# A nanobody interface with a DUF115 domain-containing protein

The target was a DUF115 domain-containing protein from the TACK group of archaea, possibly a single domain of the full protein. Its site consisted mainly of a strand and neighbouring helices, with a mixture of hydrophobic and charged side chains.

Target sequence: MAQALVEEYRFGRIVIEGKAYERDVIVTPSGVLSPWWRKEGHLLTLEDLEEAAEAQVDCVVIGTGYSGMMEVLDDVVERFRKKGVKVYIADTRKAVEIYNQLVQKGAKVLAAFHLTC

Starting nanobody sequence: QVQLQESGGGLVQPGGSLRLSCAASGFDFDDYPMSWVRQAPGEGREWVSGILADIDLKDYADSVKGRFTIARDNVKNTLYLLMDSLKSDDTAVYYCAKGPYLFWSSGGSRVDSWGQGTQVTVSS

The two are predicted to dock like this:
Amino acid sequence: MAQALVEEYRFGRIVIEGKAYERDVIVTPSGVLSPWWRKEGHLLTLEDLEEAAEAQVDCVVIGTGYSGMMEVLDDVVERFRKKGVKVYIADTRKAVEIYNQLVQKGAKVLAAFHLTC
Amino acid sequence: QVQLQESGGGLVQPGGSLRLSCAASGFDFDDYPMSWVRQAPGEGREWVSGILADIDLKDYADSVKGRFTIARDNVKNTLYLLMDSLKSDDTAVYYCAKGPYLFWSSGGSRVDSWGQGTQVTVSS
């Protein structure tokens, strides 16, 4: 079964499979985890991805917020690169576009979307 | 070593067209976003357009939307900018810019490496 597309995104709100989420999300081929919390609100670490970091995916997409304010630690990127998994990092508006294009091409994607700043 | 070499600039009349090229070497071209940035006389650098590596995600400054087209050829390791309907305000040195590994930022604020630039002059 194909992974769901993001239907809408705006500051603080994302719609996937007809359901609106107003808290940050992790999206995998298995579904959506929300709310998604980080120990430090504008910092993403490997620990913050929890079990999702072990998902069997072709690529990872990280949305750093509407204004791109979430910092992504280098070791997050390196963990996936060592496994041959491409990591795309963008502000969340562009990250949603990247995610949808990858899913439409048949990729299995792990996405982490910060919805606000 | 990363090398970016622009070409295709020149003198053109308003309404004319030019095609800029940027030959890239020294890195895995497919893995990096690329962009065009320009600098007019006496002004700071202005991001013009960017393109992500493996997917068809392109973006343009408002001042060039509808007139400029960015493209890349990952086989030839070459970045292009097709410029149509040129105006005097487009007169600038145009730089090819390499971004960080698969990192996209609206407006192209993150640049790892720059080319030497190619002059575009639009004059009656």
């Amino acid at each position: 079964m194909a992974q769901a597309l993001v239907e809408e995104y705006r500051f603080g709100r994302i719609v996937i499979e007809g359901k609106a989420y107003e808290r940050d999300v992790i999206v995998t081929p298995s579904g959506v985890l929300s709310p998604w919390w980080r120990k430090e609100g504008h910092l993403l670490t490997l620990e913050d991805l929890e079990e999702a970091a072990e998902a069997q995916v072709d690529c990872v997409v990280i949305g750093t917020g509407y204004s791109g304010m979430m910092e992504v630690l280098d070791d997050v990127v390196e963990r996936f690169r060592k496994k041959g998994v491409k990591v795309y990092i963008a502000d969340t508006r562009k990250a949603v576009e990247i995610y949808n294009q990858l899913v439409q091409k048949g990729a299995k994607v792990l996405a982490a979307f910060h919805l606000t700043c | 070593q990363v090398q970016l070499q622009e070409s295709g600039g020149g003198l053109v009349q308003p309404g004319g067209s030019l095609r800029l090229s940027c030959a890239a070497s020294g890195f895995d071209f497919d893995d990096y976003p690329m962009s065009w940035v320009r600098q007019a006389p006496g002004e700071g650098r202005e991001w013009v357009s960017g393109i992500l590596a493996d997917i068809d995600l392109k973006d343009y400054a408002d001042s060039v939307k509808g007139r400029f087209t960015i493209a890349r050829d990952n086989v030839k390791n070459t970045l292009y900018l097709l410029m149509d309907s040129l105006k005097s305000d487009d007169t600038a040195v145009y730089y090819c810019a390499k971004g960080p590994y698969l990192f996209w930022s609206s407006g192209g604020s993150r640049v790892d490496s720059w080319g030497q630039g190619t002059q575009v002059t639009v004059s009656s």

All structures and outcomes here were computed, so calling a variant superior or inferior reflects a prediction about its interface and no measurement of affinity. Residues are numbered sequentially along each chain, without an antibody numbering scheme. Each variant was made from the parent, the best design up to that point, and its replacements were carried forward only if it outranked that parent.

## CDR2 and CDR3 along the target's strand

The first variant changed aspartate 56 to glycine, aspartate 59 to alanine, tyrosine 101 to phenylalanine and phenylalanine 103 to methionine. Predicted binding was reduced. In the parent's CDR2, Asp56 made a backbone hydrogen bond to target Gln101 and Asp59 a salt bridge with target Lys94. In CDR3, Tyr101 and Phe103 lay against target Arg81 and Ile89, respectively. The variant could not be placed reliably on the target, and no single replacement could be blamed.

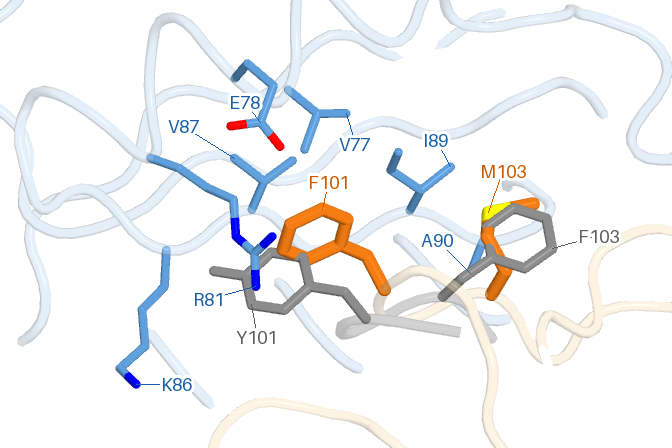
Tyrosine 101 to phenylalanine and phenylalanine 103 to methionine, with old side chains gray, new ones orange and target residues, including Arg81 and Ile89, blue. Each close-up shows one of several predicted models, with close polar atoms joined by dashes; only those that persist from model to model count as bonds in the text.

Changing aspartate 54 to glycine and leucine 102 to proline weakened the modelled interaction. Both original residues met target Lys86, Asp54 through a salt bridge and Leu102 through packing, and Asp54 also made a backbone hydrogen bond to target Lys105. No dependable pose emerged. Glycine carries no charge and proline restricts the backbone, so either could have disturbed this region.

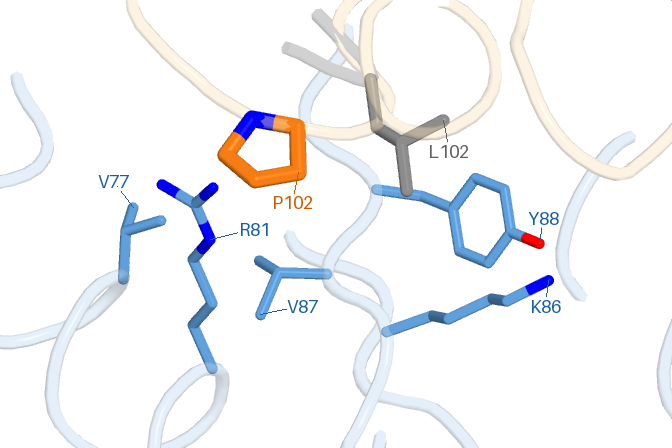
Leucine 102 to proline, beside target Lys86, Val87 and Tyr88.

The replacement of tryptophan 104 to leucine was inferior by the score. The main chain of this CDR3 residue had been hydrogen-bonded to that of target Ile89, whereas the variant's placement was uncertain. Leucine has the same backbone groups, so the large indole ring may have helped position the loop in this pose.

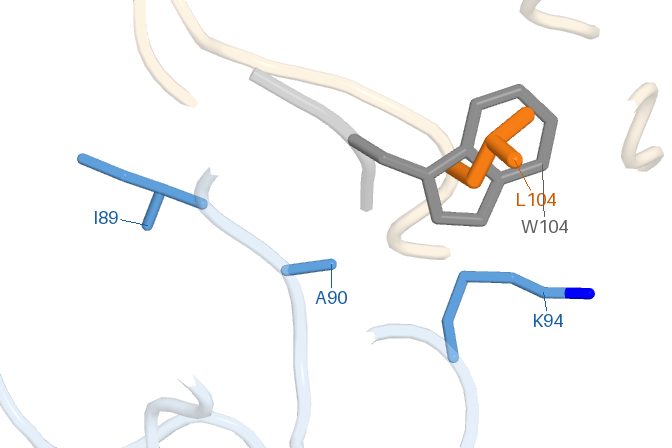
Tryptophan 104 to leucine, near target Ile89, Ala90 and Lys94.

## The helix face around target Ile98

With isoleucine 55 changed to phenylalanine, predicted affinity increased, and the variant became the parent. This CDR2 isoleucine had touched target Ile98 and Gln101. The ring kept Gln101, gave up Ile98 and reached target Tyr88, Leu102 and Lys105. It probably covered more nonpolar surface, which can include the carbon chain of a lysine.

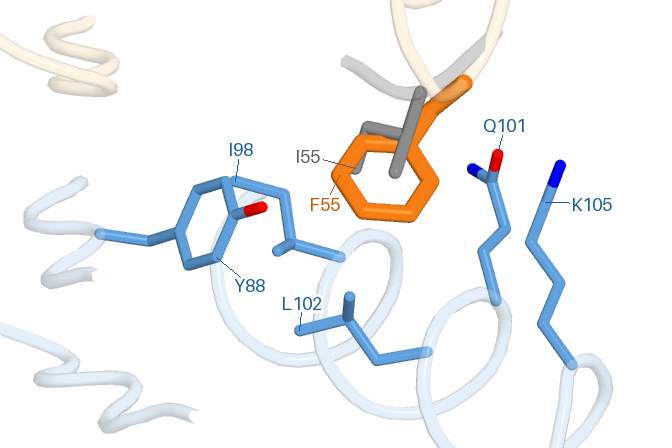
Isoleucine 55 to phenylalanine, among target Tyr88, Ile98, Gln101, Leu102 and Lys105.

The next variant combined aspartate 28 to serine, phenylalanine 55 back to isoleucine, leucine 57 to isoleucine and phenylalanine 103 to arginine. It was superior by the score, and all four replacements were carried forward. Binder Ile55 traded target Tyr88 for Ile98 while retaining Gln101, Leu102 and Lys105. Binder Ile57 extended the leucine's contact with target Ile98 to Glu97 and Gln101. Arg103 lacked the phenylalanine's contact with target Ile89, and position 28 in CDR1 had no lasting contact before or after.

The nanobody also shifted. Its CDR1 now supplied a salt bridge from Asp31 to target Lys86, while Tyr32 met target Arg81 and Pro33 met target Tyr88. The binder lost the Asp59 salt bridge, the Leu102 contact with target Lys86 and the Trp104 backbone bond. The gain may have come from this rearrangement as a whole and could not be assigned to one replacement.

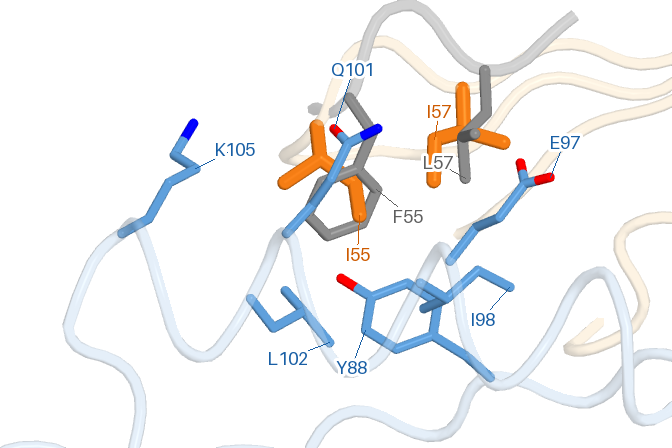
Phenylalanine 55 to isoleucine and leucine 57 to isoleucine, with target Glu97, Ile98, Gln101, Leu102 and Lys105.

## Charged residues and the surface around target Ile89

Aspartate 54 to isoleucine, lysine 58 to glutamine, arginine 110 to lysine and aspartate 112 to glutamine were introduced together. Predicted affinity decreased sharply. In the parent, Asp54 paired with target Lys86, Arg110 with target Asp74 and Glu78, and Asp112 with target Arg81, while Lys58 only grazed target Lys94. The variant had no trustworthy pose. Removing two acidic partners of basic target residues was a plausible cause, although the shorter reach of Lys110 could also have mattered.

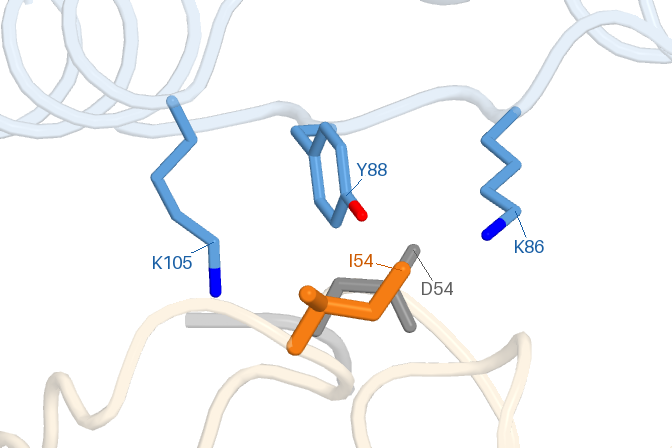
Aspartate 54 to isoleucine, overlaid on the parent's pose near target Lys86, Tyr88 and Lys105.

On its own, tyrosine 101 to leucine made the modelled interaction much weaker. In the shifted pose, this CDR3 tyrosine rested on target Ile89, and with leucine the complex could not be modelled with confidence. Hydrophobicity alone was apparently insufficient, suggesting a role for the flat ring, its hydroxyl or both.

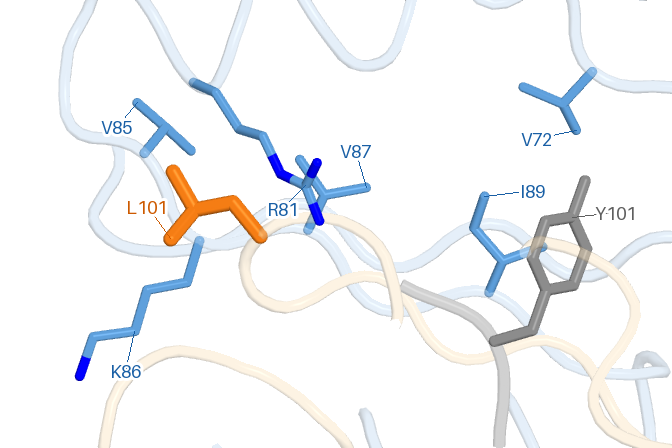
Tyrosine 101 to leucine, overlaid on the parent's pose near target Arg81, Val87 and Ile89.

A variant pairing aspartate 56 to glycine with tryptophan 104 to leucine was far inferior by the score. Binder Asp56 had only brushed target Gln101, and Trp104 no longer touched the target consistently, so contacts did not explain the result or the lack of a reliable pose. Glycine might have loosened CDR2, but its effect was not isolated.

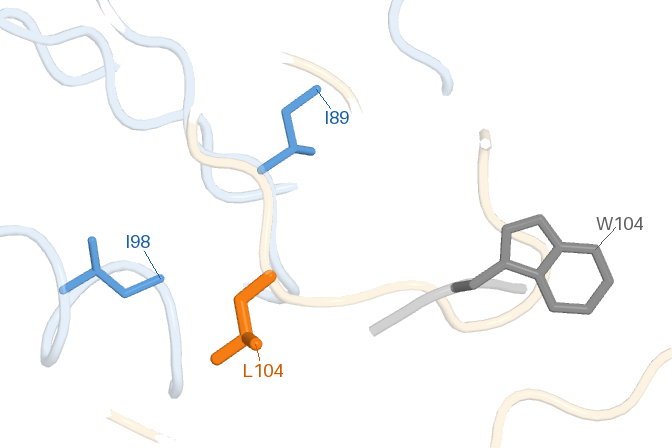
Tryptophan 104 to leucine, overlaid on the parent's pose with target Ile89 and Ile98.

Changing aspartate 59 to tyrosine greatly reduced predicted binding. This CDR2 aspartate still lay against target Lys94, although their salt bridge had gone, and no convincing placement was found with tyrosine. A small acidic side chain probably suited the lysine's surroundings better than a bulky neutral ring.

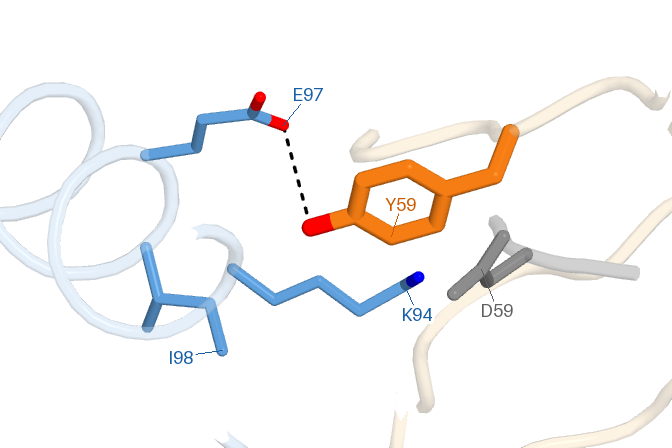
Aspartate 59 to tyrosine, beside target Lys94, Glu97 and Ile98.

Another variant carried proline 33 to alanine, aspartate 56 to glycine, tyrosine 101 to glycine and valine 111 to isoleucine. The modelled interaction became far weaker. The smaller residues at binder positions 33, 56 and 101 lost their respective contacts with target Tyr88, Gln101 and Ile89, while position 111 remained without a regular partner.

The pose moved, bringing binder Leu102 against target Lys86 and Tyr88, and binder Arg103 against target Ile89. Meanwhile, binder Tyr32, Leu52 and Ile55 parted from target Arg81, Tyr88 and Lys105, respectively. The new contacts apparently did not compensate for the packing that was lost.

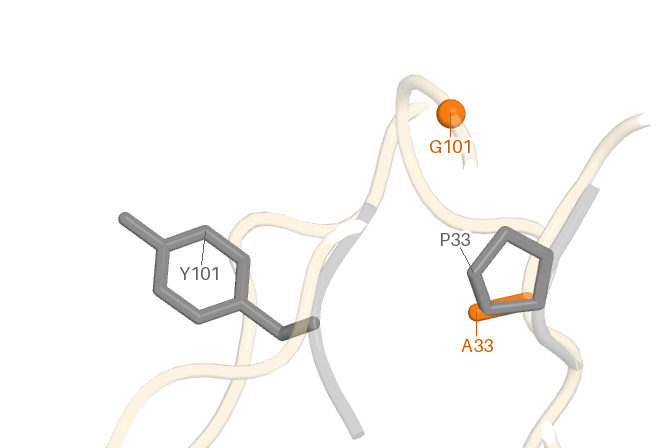
Tyrosine 101 to glycine and proline 33 to alanine, with the parent overlaid on the new pose and no target residue near enough to draw.

## CDR1 and the length of CDR3

Phenylalanine 29 to isoleucine improved predicted binding and was kept. Neither side chain at this CDR1 position engaged the target persistently. Elsewhere, binder Asp54 lost its packing against target Lys86, as did binder Pro100 against target Val87. These contacts did not account for the gain, which might have reflected a change in how CDR1 sat on the nanobody's core.

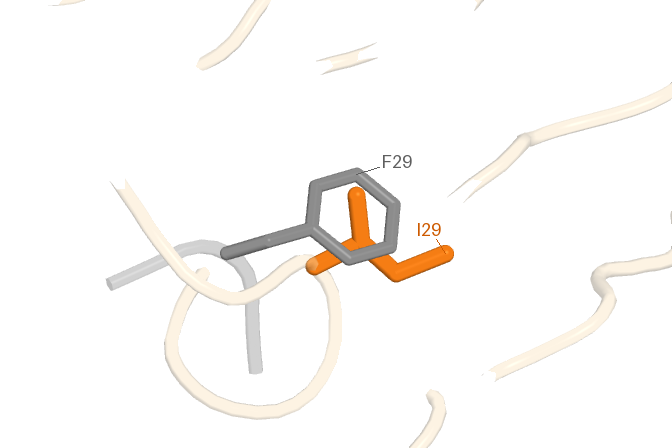
Phenylalanine 29 to isoleucine, with no target residue close enough to show.

When tryptophan 104 to leucine was combined with glycine 107 to lysine, predicted affinity increased, and both entered the parent. Neither CDR3 position held a stable target contact before or after, and the salt bridge between binder Asp54 and target Lys86 disappeared, leaving the gain unexplained. Leu104 had been unfavourable in the starting design, where that position bonded to the target's strand. Here it was at least tolerated alongside Lys107, which suggested that its effect depended on the pose and the surrounding sequence.

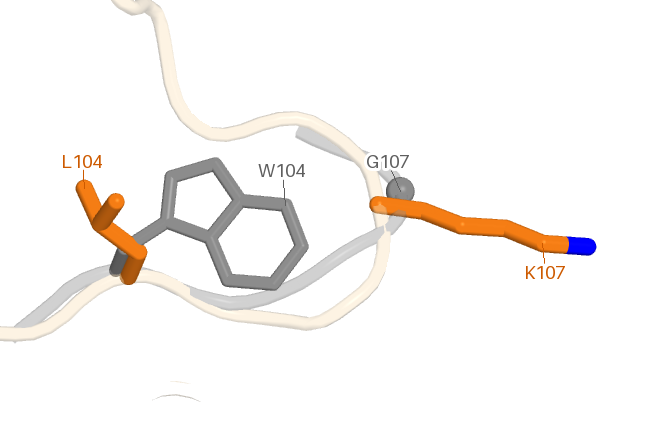
Tryptophan 104 to leucine and glycine 107 to lysine, with no target residue within drawing range.

Glycine 108 to leucine gave a variant that was far inferior by the score. The glycine had no sustained contact, whereas the leucine reached target Glu71. Binder Asp54 switched its salt bridge from target Lys105 to Lys86, and packing was lost between binder Asp31 and target Lys86 and between binder Arg110 and target Val77. The added contact put a hydrophobic group beside an acid, and CDR3 may also have needed the backbone freedom of glycine.

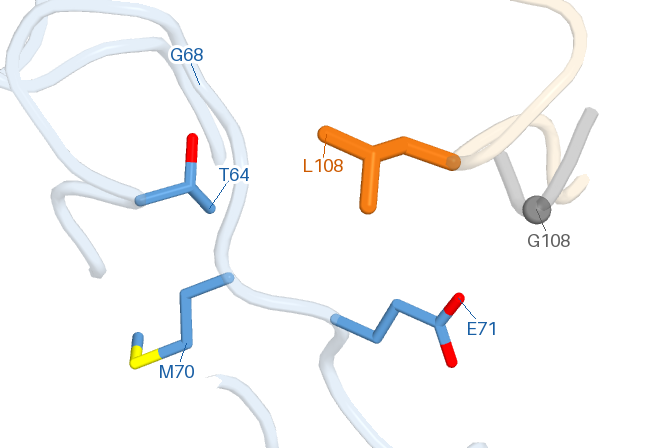
Glycine 108 to leucine, near target Thr64, Gly68, Met70 and Glu71.

Changing arginine 110 to aspartate caused a large decrease in predicted affinity. This CDR3 arginine had formed salt bridges with target Asp74 and Glu78 and lain along Val77, despite the nearby positive charge of target Arg81. The variant yielded no credible pose. A short, negative side chain would be expected to repel both acids, probably outweighing any relief near Arg81.

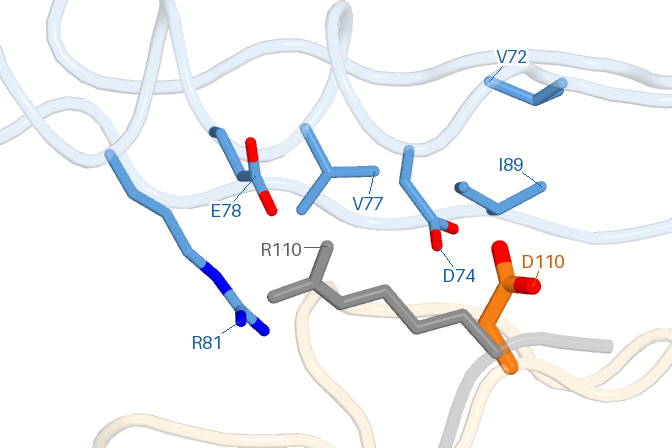
Arginine 110 to aspartate, overlaid on the parent's pose beside target Asp74, Val77, Glu78 and Arg81.

With glycine 99 changed to asparagine, predicted binding was much reduced. The glycine, at the start of CDR3, had lightly touched target Arg81, while the asparagine found no lasting partner and the nanobody shifted. Binder Asp31 lost its packing and salt bridge with target Lys86, and binder Tyr32 left target Arg81. In exchange, binder Asp54 paired with Lys86, and target Ile89 gained packing from binder Arg103 and a backbone bond from binder Leu104. This partly resembled the starting arrangement, suggesting that the parent's pose had little room for a side chain at position 99.

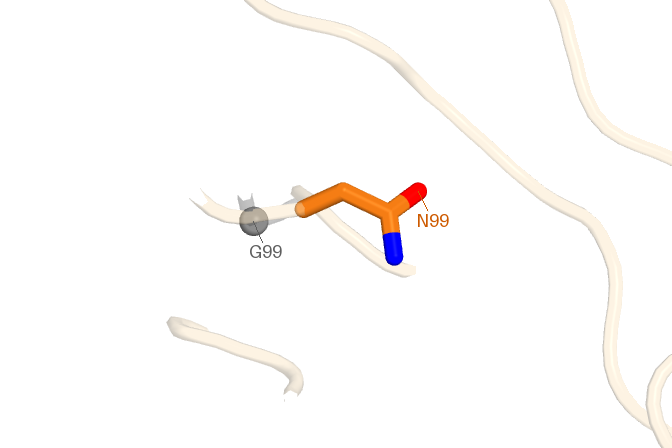
Glycine 99 to asparagine, with the parent overlaid on the new pose and no target residue near enough to draw.

## The whole interface

The best design carried aspartate 28 to serine, phenylalanine 29 to isoleucine, leucine 57 to isoleucine, phenylalanine 103 to arginine, tryptophan 104 to leucine and glycine 107 to lysine. It was far superior to the start by the score, and its interface was predicted with confidence.

Final nanobody sequence: QVQLQESGGGLVQPGGSLRLSCAASGFSIDDYPMSWVRQAPGEGREWVSGILADIDIKDYADSVKGRFTIARDNVKNTLYLLMDSLKSDDTAVYYCAKGPYLRLSSKGSRVDSWGQGTQVTVSS

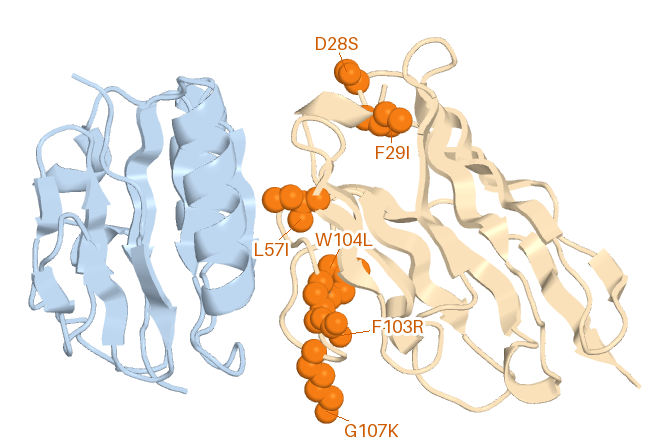
The final complex, with the target pale blue, the binder pale orange and side chains that differ from the start as orange spheres.

The predictions favored a binder that paired with the target's strand and covered the adjacent hydrophobic surface. Binder Pro100 and Leu102 made main-chain hydrogen bonds with target Ile89, and the aromatic Tyr101 rested against it. Binder Pro33 and Leu52 covered target Tyr88, while hydrophobic residues at positions 55 and 57 met the helix around target Ile98 and Gln101. Both isoleucine and phenylalanine were accommodated at position 55.

Around this centre, the predictions favored complementary charges. Aspartates at binder positions 31, 54, 59 and 112 faced target Lys86, Lys105, Lys94 and Arg81, respectively, with binder Tyr32 also against Arg81. Binder Arg110 bridged target Asp74 and Glu78.

The changes to avoid, by these predictions, were charge reversal at binder position 110, leucine in place of Tyr101, a bulky ring at 59 and larger residues in place of Gly99 or Gly108. Glycine at 56 and removal of Asp54 appeared only in inferior variants, though neither was tested alone. Positions without direct contacts, such as 29, offered room for predicted gains when the strand pairing, hydrophobic cover and surrounding charges were largely preserved.